Engineer: The target is a WXG100 family type VII secretion target from Micromonosporaceae.

Target sequence: MSQPTYRYDPESIVLGMAAIKAAHNRIDDALDALERYADTQLQSWDGDTRQKYNEYKLRWDQSVNNMKDIMVNGAIPSLQRILDNYDHTERINASGWQQG

Starting binder: RDRDRDRDRDRDRDRRARRVFRRRLQEIIDDADEIGDEIRYYLSRDDNPGDRRQADRYTAALDRPRDVFRDARERL

The predicted pose of the binder on its target:
């Protein structure tokens, strides 16, 4: 073996994908809790504070959707591709591919 | 009919609400940081330069939505 090769354990990658999804679920839950709390308080706020909150609410609702899109359509499929390619690369290596 | 007491209660309620908002927004920021950390950990530790570029793309794309929560924490 002329060069070190670093490899991921496939089960560790699966756990990483689960951790990413769980963190996003916690973000959804925390934002839902924040918005429900705000709904109980907004009736007592002045108009400027209510308008400011509504403007941020629009922005962070879009941000959560953007974060979900990055995860679901980007990072998670990329990690799944690494799992699939790792198994495919091992079959190619096992079936006679020369390694340096 | 004590308008001064009603104003004090409204200000106390607003202060408590802002503290709750800051706490919840910080929790969201921390979880978003965890997502970025997990992406970097699994995509950047591979020997494949393409995976490192994807990790950079995804973590950079997360910066803008995460900054919205930071801005809200600071200004709301």
């Amino acid at each position: 073996m002329s060069q070190p090769t670093y490899r991921y354990d496939p089960e560790s990658i699966v756990l990483g994908m689960a951790a990413i999804k769980a963190a996003h679920n916690r973000i959804d839950d925390a934002l839902d809790a924040l918005e429900r709390y705000a709904d109980t308080q907004l009736q007592s706020w002045d108009g400027d504070t209510r308008q400011k909150y509504n403007e941020y609410k629009l922005r962070w609702d879009q941000s959560v959707n953007n974060m979900k899109d990055i995860m679901v359509n980007g990072a998670i499929p990329s990690l799944q591709r690494i799992l699939d390619n790792y198994d495919h690369t091992e079959r190619i290596n096992a079936s006679g591919w020369q390694q340096g | 009919r004590d308008r001064d007491r009603d104003r004090d209660r409204d200000r106390d309620r607003d202060r408590r609400a802002r503290r709750v908002f800051r706490r919840r927004l910080q929790e969201i920021i921390d979880d978003a940081d965890e997502i970025g950390d997990e992406i970097r950990y699994y995509l950047s530790r591979d020997d494949n330069p393409g995976d490192r570029r994807q990790a950079d793309r995804y973590t950079a794309a997360l910066d803008r939505p995460r900054d919205v929560f930071r801005d809200a924490r600071e200004r709301l």

Analyst: All structures and binding changes here are computed predictions, not measurements.

Engineer: Does R18L/R75M in the binder do anything to binding?

Analyst: Yes, it greatly weakens predicted binding. Binder Leu18 gains contact with target Trp45, but Met75 loses arginine's backbone hydrogen bond to target Lys52, and neighbouring binder Leu76 leaves target Tyr53 and Trp60. That loosening may outweigh the gain.

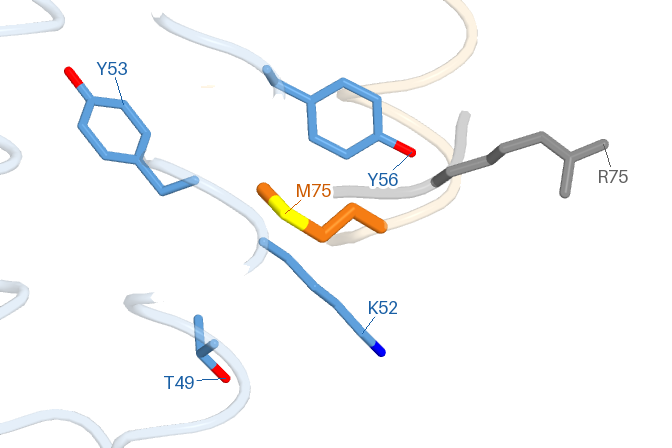
R75M near target Lys52 and Tyr56, with the old side chain gray, the new orange and target residues blue. In every panel, a dashed line is a polar contact in that particular model; some don't hold up in repeat predictions, and the text doesn't count them.

Engineer: Is D46W/F69M/R75L a poorer binder than the start?

Analyst: Yes, far poorer in prediction, with no reliable placement. The original residues touch target Tyr8, Trp60 and Tyr56 respectively, so several sites could be responsible.

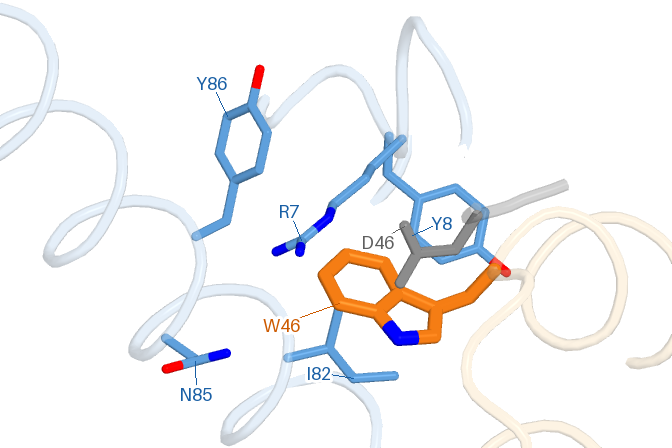
D46W near target Arg7, Tyr8 and Tyr86.

Engineer: Does F21Y/D31E reduce affinity?

Analyst: Yes, predicted affinity falls. Binder Glu31 keeps the salt bridge to target Arg26, while binder Tyr21 loses target Tyr53. Its added hydroxyl may suit that hydrophobic patch poorly.

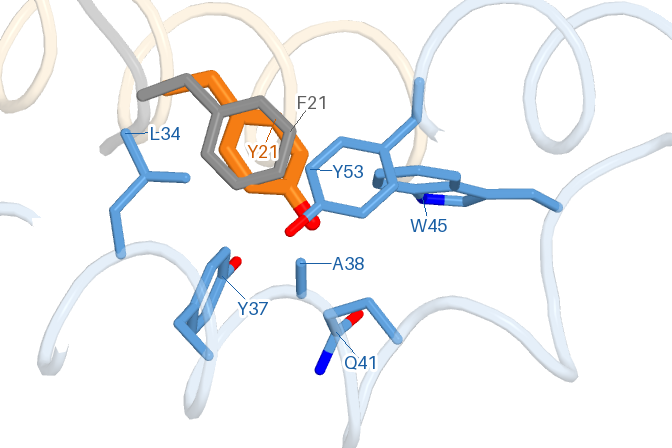
F21Y among target Leu34, Tyr37, Trp45 and Tyr53.

Engineer: Tell me what I35S/Y58F/D71L does to affinity.

Analyst: It sharply lowers computed affinity. Small, polar binder Ser35 only grazes target Ile20 and Ala23, where isoleucine packs. Binder Phe58 loses hydrogen bonds to target Gly74 and Ser78, and uncharged binder Leu71 forfeits the salt bridge to target Arg59.

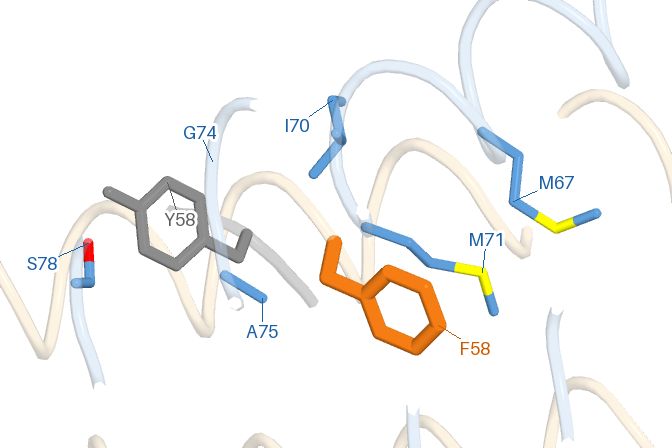
Y58F near target Met71, Gly74 and Ser78.

Engineer: Does A17M/V68D/R75L affect binding at all?

Analyst: Yes, modelled binding is much weaker. Binder residue 17 trades target Tyr37 for Trp45. Binder Asp68 hydrogen-bonds to target Ser63 but abandons valine's packing against target Arg59 and Trp60, plausibly a poor exchange.

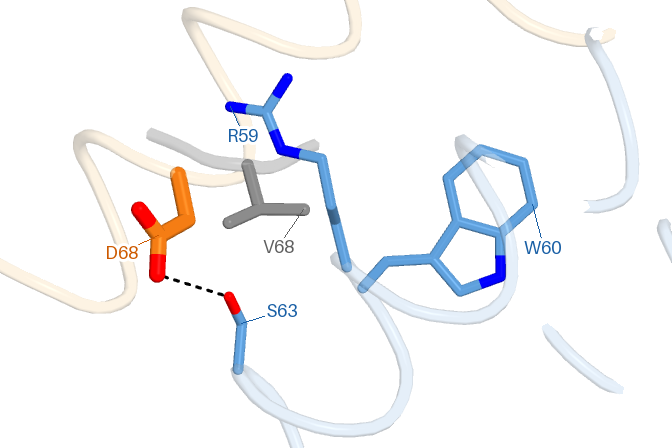
V68D near target Arg59, Trp60 and Ser63.

Engineer: Is Y41W/Y58N a poorer binder than the start?

Analyst: Yes, it is predicted to be far poorer. Binder Trp41 merely brushes target Arg7. Binder Asn58 retains target Ile70 but seems too short for tyrosine's hydrogen bonds.

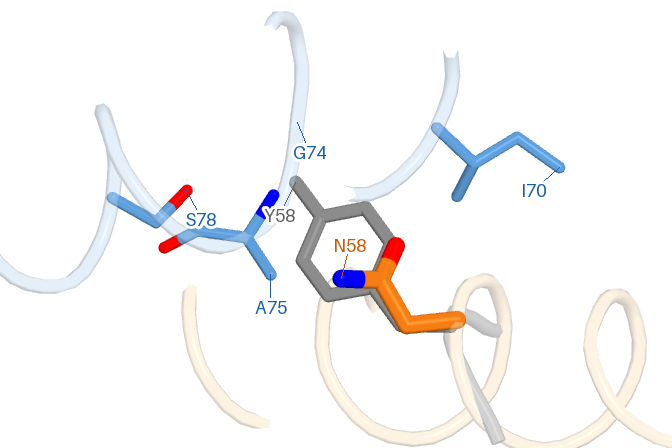
Y58N near target Ile70, Gly74 and Ser78.

Engineer: Does I35V/N48H/D51A reduce affinity?

Analyst: No, it raises predicted affinity, and this becomes the working design. Binder His48 lies against target Ile82 and Tyr86 and makes a backbone hydrogen bond to target Tyr6, whereas asparagine has no stable contact. Binder Ala51 removes a charge near target Ile82. The pose shifts, with binder Val35 meeting target Ala23 and Arg26. Better loop packing may help, but no swap is isolated.

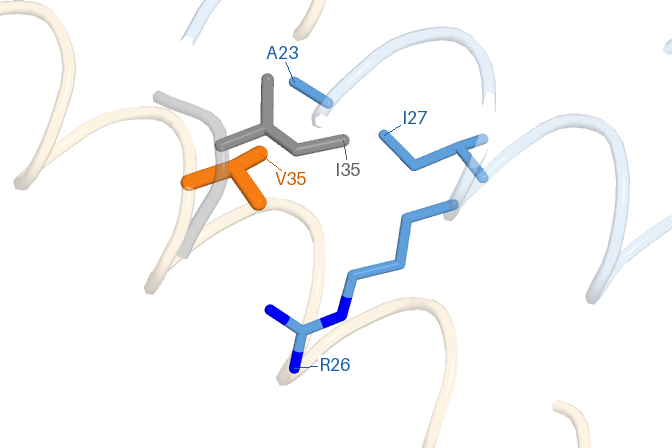
I35V near target Ala23 and Arg26, with the old binder overlaid on the new pose.

Engineer: Tell me what D31N/H48Q/D71E does to that design's affinity.

Analyst: Predicted affinity drops steeply. The pose shifts, and binder residues 31 and 71 lose their salt bridges to target Arg26 and Arg59. Binder Gln48 leaves target Ile82 and Tyr86 for Tyr8 and Ile13.

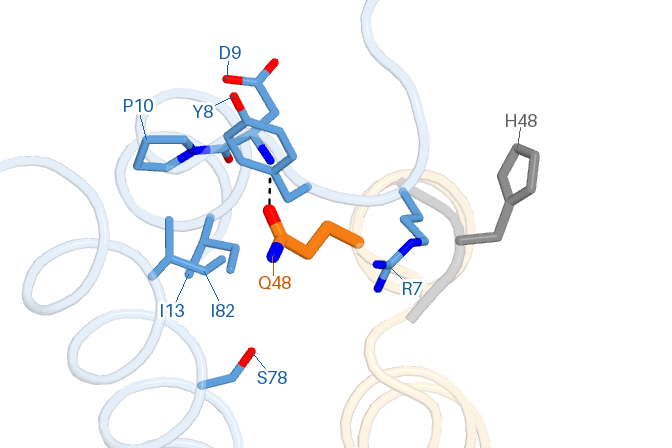
H48Q near target Tyr8, Ile13 and Ile82, with the old binder overlaid on the new pose.

Engineer: Does F21L/P65A do anything to binding?

Analyst: Yes, it strengthens predicted binding, and both swaps join the working design. Binder Leu21 exchanges target Tyr53 for Tyr37, while binder Ala65 keeps target Ser63 but loses Met67. Binder Leu25 now reaches target Trp60, and binder Phe69 reaches target Ile27. Less bulk and a helix relieved of proline may let the binder settle better.

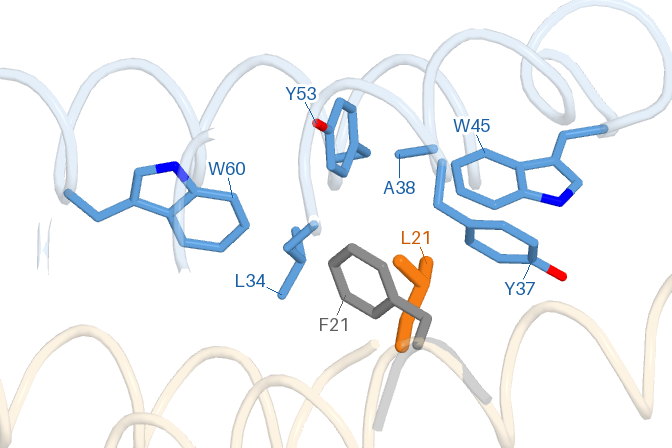
F21L among target Leu34, Tyr37 and Trp45.

Engineer: Is L25T/A32R a poorer binder than this working design?

Analyst: Yes, much poorer as modelled. Binder Arg32 gains packing against target Ile27, but binder Thr25 scarcely reaches target Leu34 and Trp60. That greasy surface probably prefers the longer, nonpolar leucine.

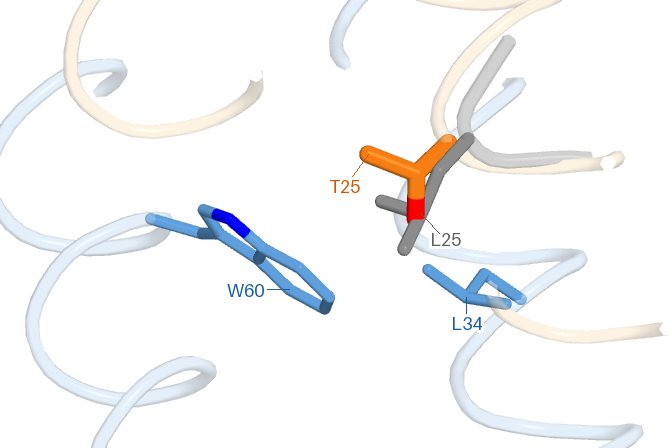
L25T beside target Leu34 and Trp60.

Engineer: Does V20W/L25I/L76Y reduce affinity?

Analyst: Yes, the predicted loss is large, and the pose is uncertain. The replaced residues lie against target aromatics, including Tyr37 and Trp60, where extra bulk or different branching might not fit.

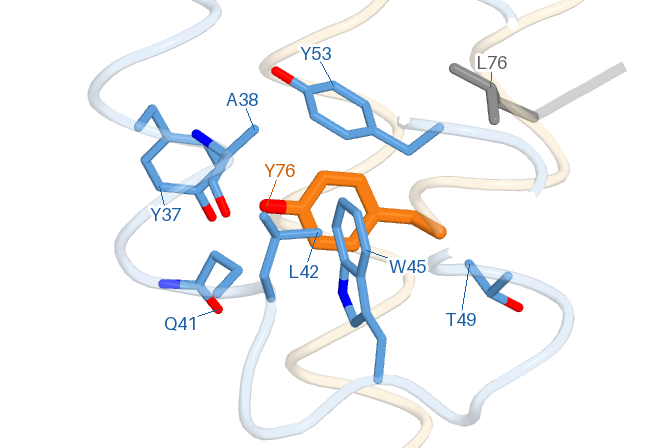
L76Y overlaid on the earlier pose, near target Trp45, Thr49 and Tyr53.

Engineer: Tell me what I28V/H48M/A51V does to affinity.

Analyst: It greatly lowers expected affinity. Beforehand, binder Ile28 contacts target Ala30 and Leu31, and binder His48 contacts target Ile82 and Tyr86. Both patches might suffer, but no dependable structure shows it.

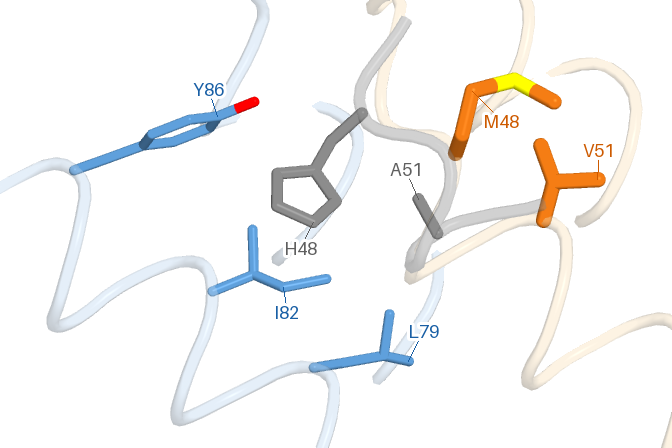
H48M/A51V overlaid on the earlier pose, near target Leu79, Ile82 and Tyr86.

Engineer: Does A32P/A65Q change binding at all?

Analyst: Yes, predicted binding weakens greatly, and the binder sits differently. Binder Gln65 leaves target Ser63 and only skims Ile27 and Trp60. Proline may also distort the binder's first helix.

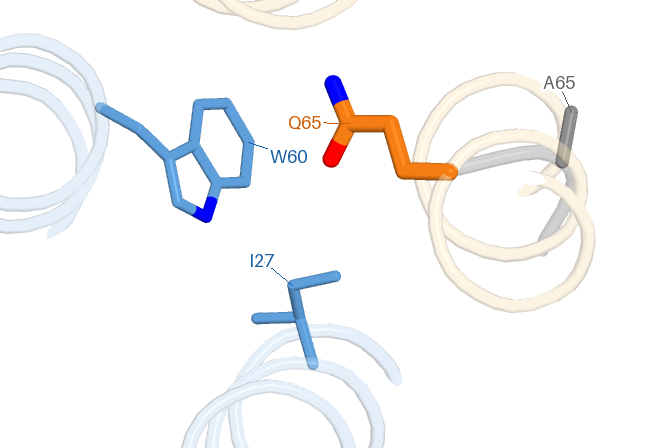
A65Q near target Ile27 and Trp60, with the old binder overlaid on the new pose.

Engineer: Is V20P/Y58L a poorer binder than the working design?

Analyst: Yes, far poorer in prediction, with its position unresolved. Proline could disrupt the helix where binder Val20 meets target Tyr37. Binder Tyr58's packing against target Ile20, Met67 and Met71 may also change.

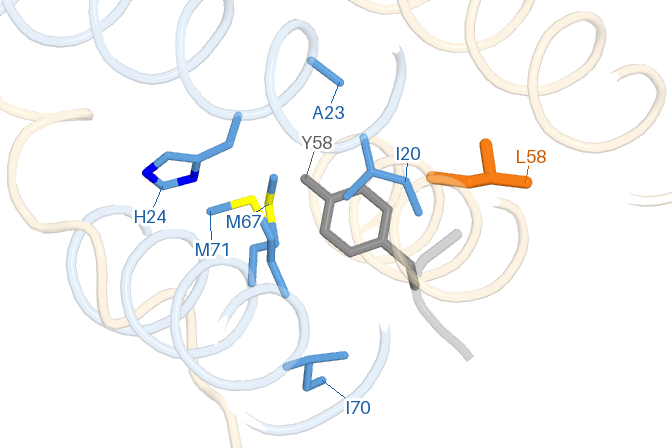
Y58L overlaid on the earlier pose, near target Ile20, Met67 and Met71.

Engineer: Does H48Y/A65P/V68Y reduce affinity?

Analyst: Yes, computed affinity falls sharply, with no trustworthy pose. The tyrosines might crowd target Tyr86 and Trp60. The starting binder accommodates Pro65, so its return is not an obvious explanation alone.

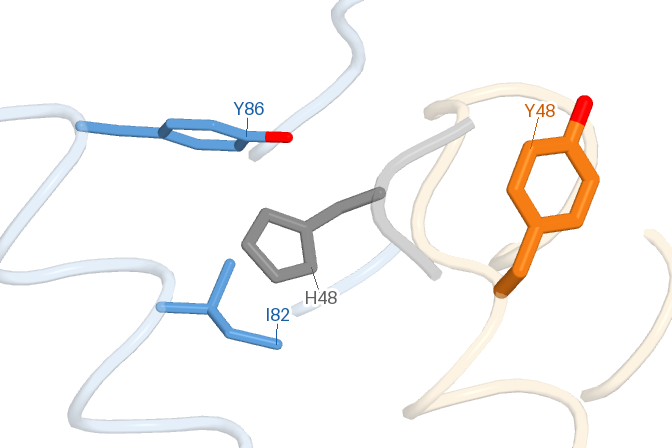
H48Y overlaid on the earlier pose, beside target Ile82 and Tyr86.

Engineer: Tell me what R16F/L25M does to affinity.

Analyst: It lowers predicted affinity substantially. In a different pose, binder Met25 touches target Tyr56 instead of Leu34 and Trp60. Binder Phe16 finds no lasting partner, where arginine brushes target Tyr37.

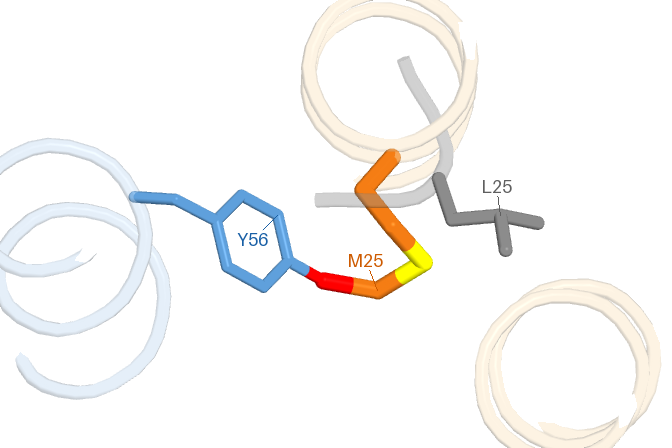
L25M near target Tyr56, with the old binder overlaid on the new pose.

Engineer: Does Y58V/F69L do anything to binding?

Analyst: Not really, it is predicted to be about neutral, so the working design stays. Binder Val58 keeps target Ile20 and Met71 but loses Met67, and binder Leu69 keeps target Trp60 but loses Ile27 and Leu31. Smaller hydrophobic residues apparently preserve enough packing.

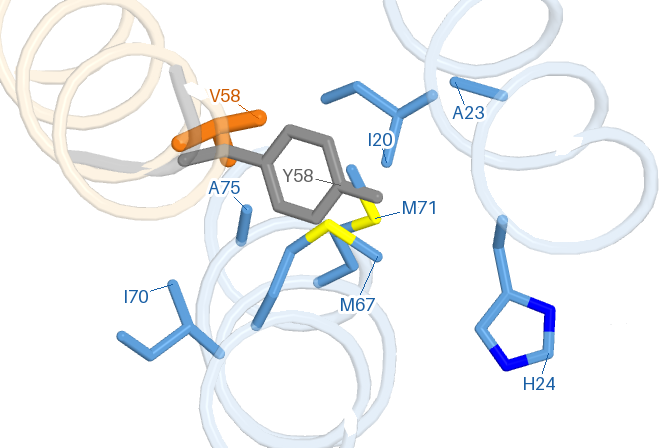
Y58V near target Ile20, Met67 and Met71.

Engineer: Is D14T/I28S/V68T a poorer binder than the working design?

Analyst: Yes, it is expected to be far poorer, though its placement is unclear. Binder Ile28 and Val68 normally cover target Leu31 and Trp60 respectively, surfaces that hydroxyl groups probably suit less well.

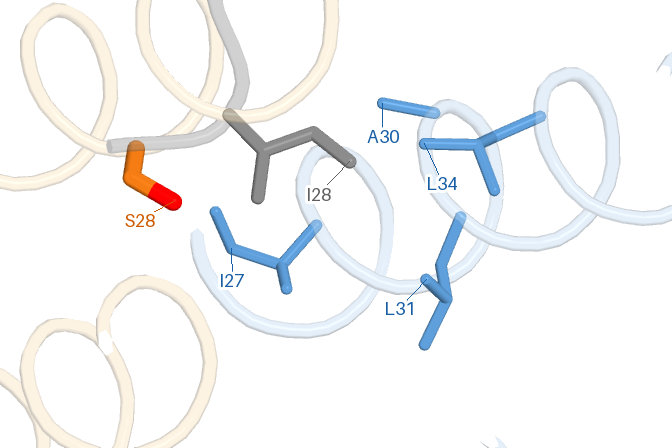
I28S overlaid on the earlier pose, near target Ala30 and Leu31.

Engineer: Does A17Q/E38L/D46E reduce affinity?

Analyst: Yes, by a large predicted margin, without a credible pose. Binder Ala17 nestles against target Tyr37, Gln41 and Trp45, while binder Asp46 hydrogen-bonds to target Tyr86 and the Asp9 backbone. Longer side chains might upset either fit.

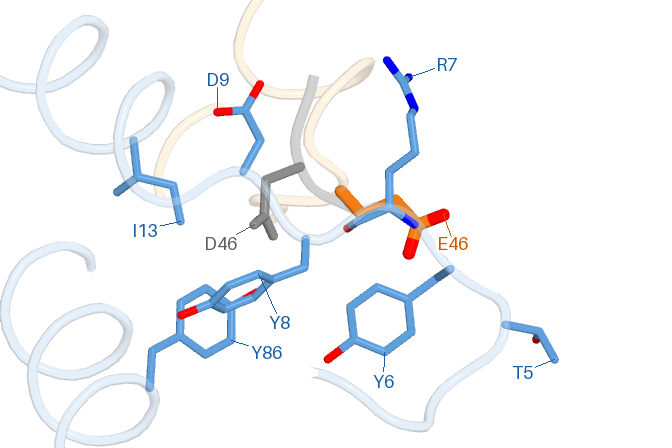
D46E overlaid on the earlier pose, near target Asp9, Ile13 and Tyr86.

Engineer: Which design is best overall?

Analyst: The variant carrying F21L/I35V/N48H/D51A/P65A, which is predicted to bind better than the start and has a confidently modelled interface.

Final sequence: RDRDRDRDRDRDRDRRARRVLRRRLQEIIDDADEVGDEIRYYLSRDDHPGARRQADRYTAALDRARDVFRDARERL

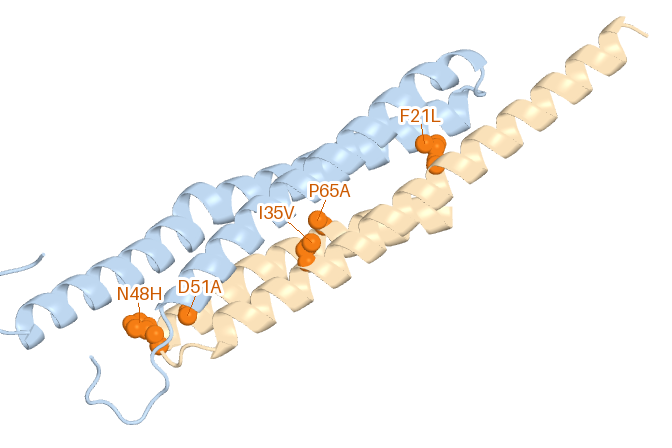
The final complex, with the target pale blue, the binder pale orange and changed side chains as orange spheres.

Engineer: What does this target want from a binder?

Analyst: The predictions favor hydrophobic side chains along its helices. Binder Leu21, Leu25 and Ile28 cover the patch around target Leu31, Leu34 and Trp45, and binder Val68, Phe69 and Leu76 surround target Trp60. Binder Val35 and Ala65 belong to favored combinations, and positions 58 and 69 tolerate valine and leucine together.

They also favor binder His48 against target Ile82 and Tyr86, with uncharged binder Ala51 nearby and binder Asp46 supplying hydrogen bonds. Binder Asp31 and Glu34 pair with target Arg26, and binder Asp71 with target Arg59.

They disfavor polar residues at hydrophobic contacts, lost salt bridges, prolines in the first helix and added bulk at packed sites. Every variant combines swaps, so these preferences for individual positions remain inferences.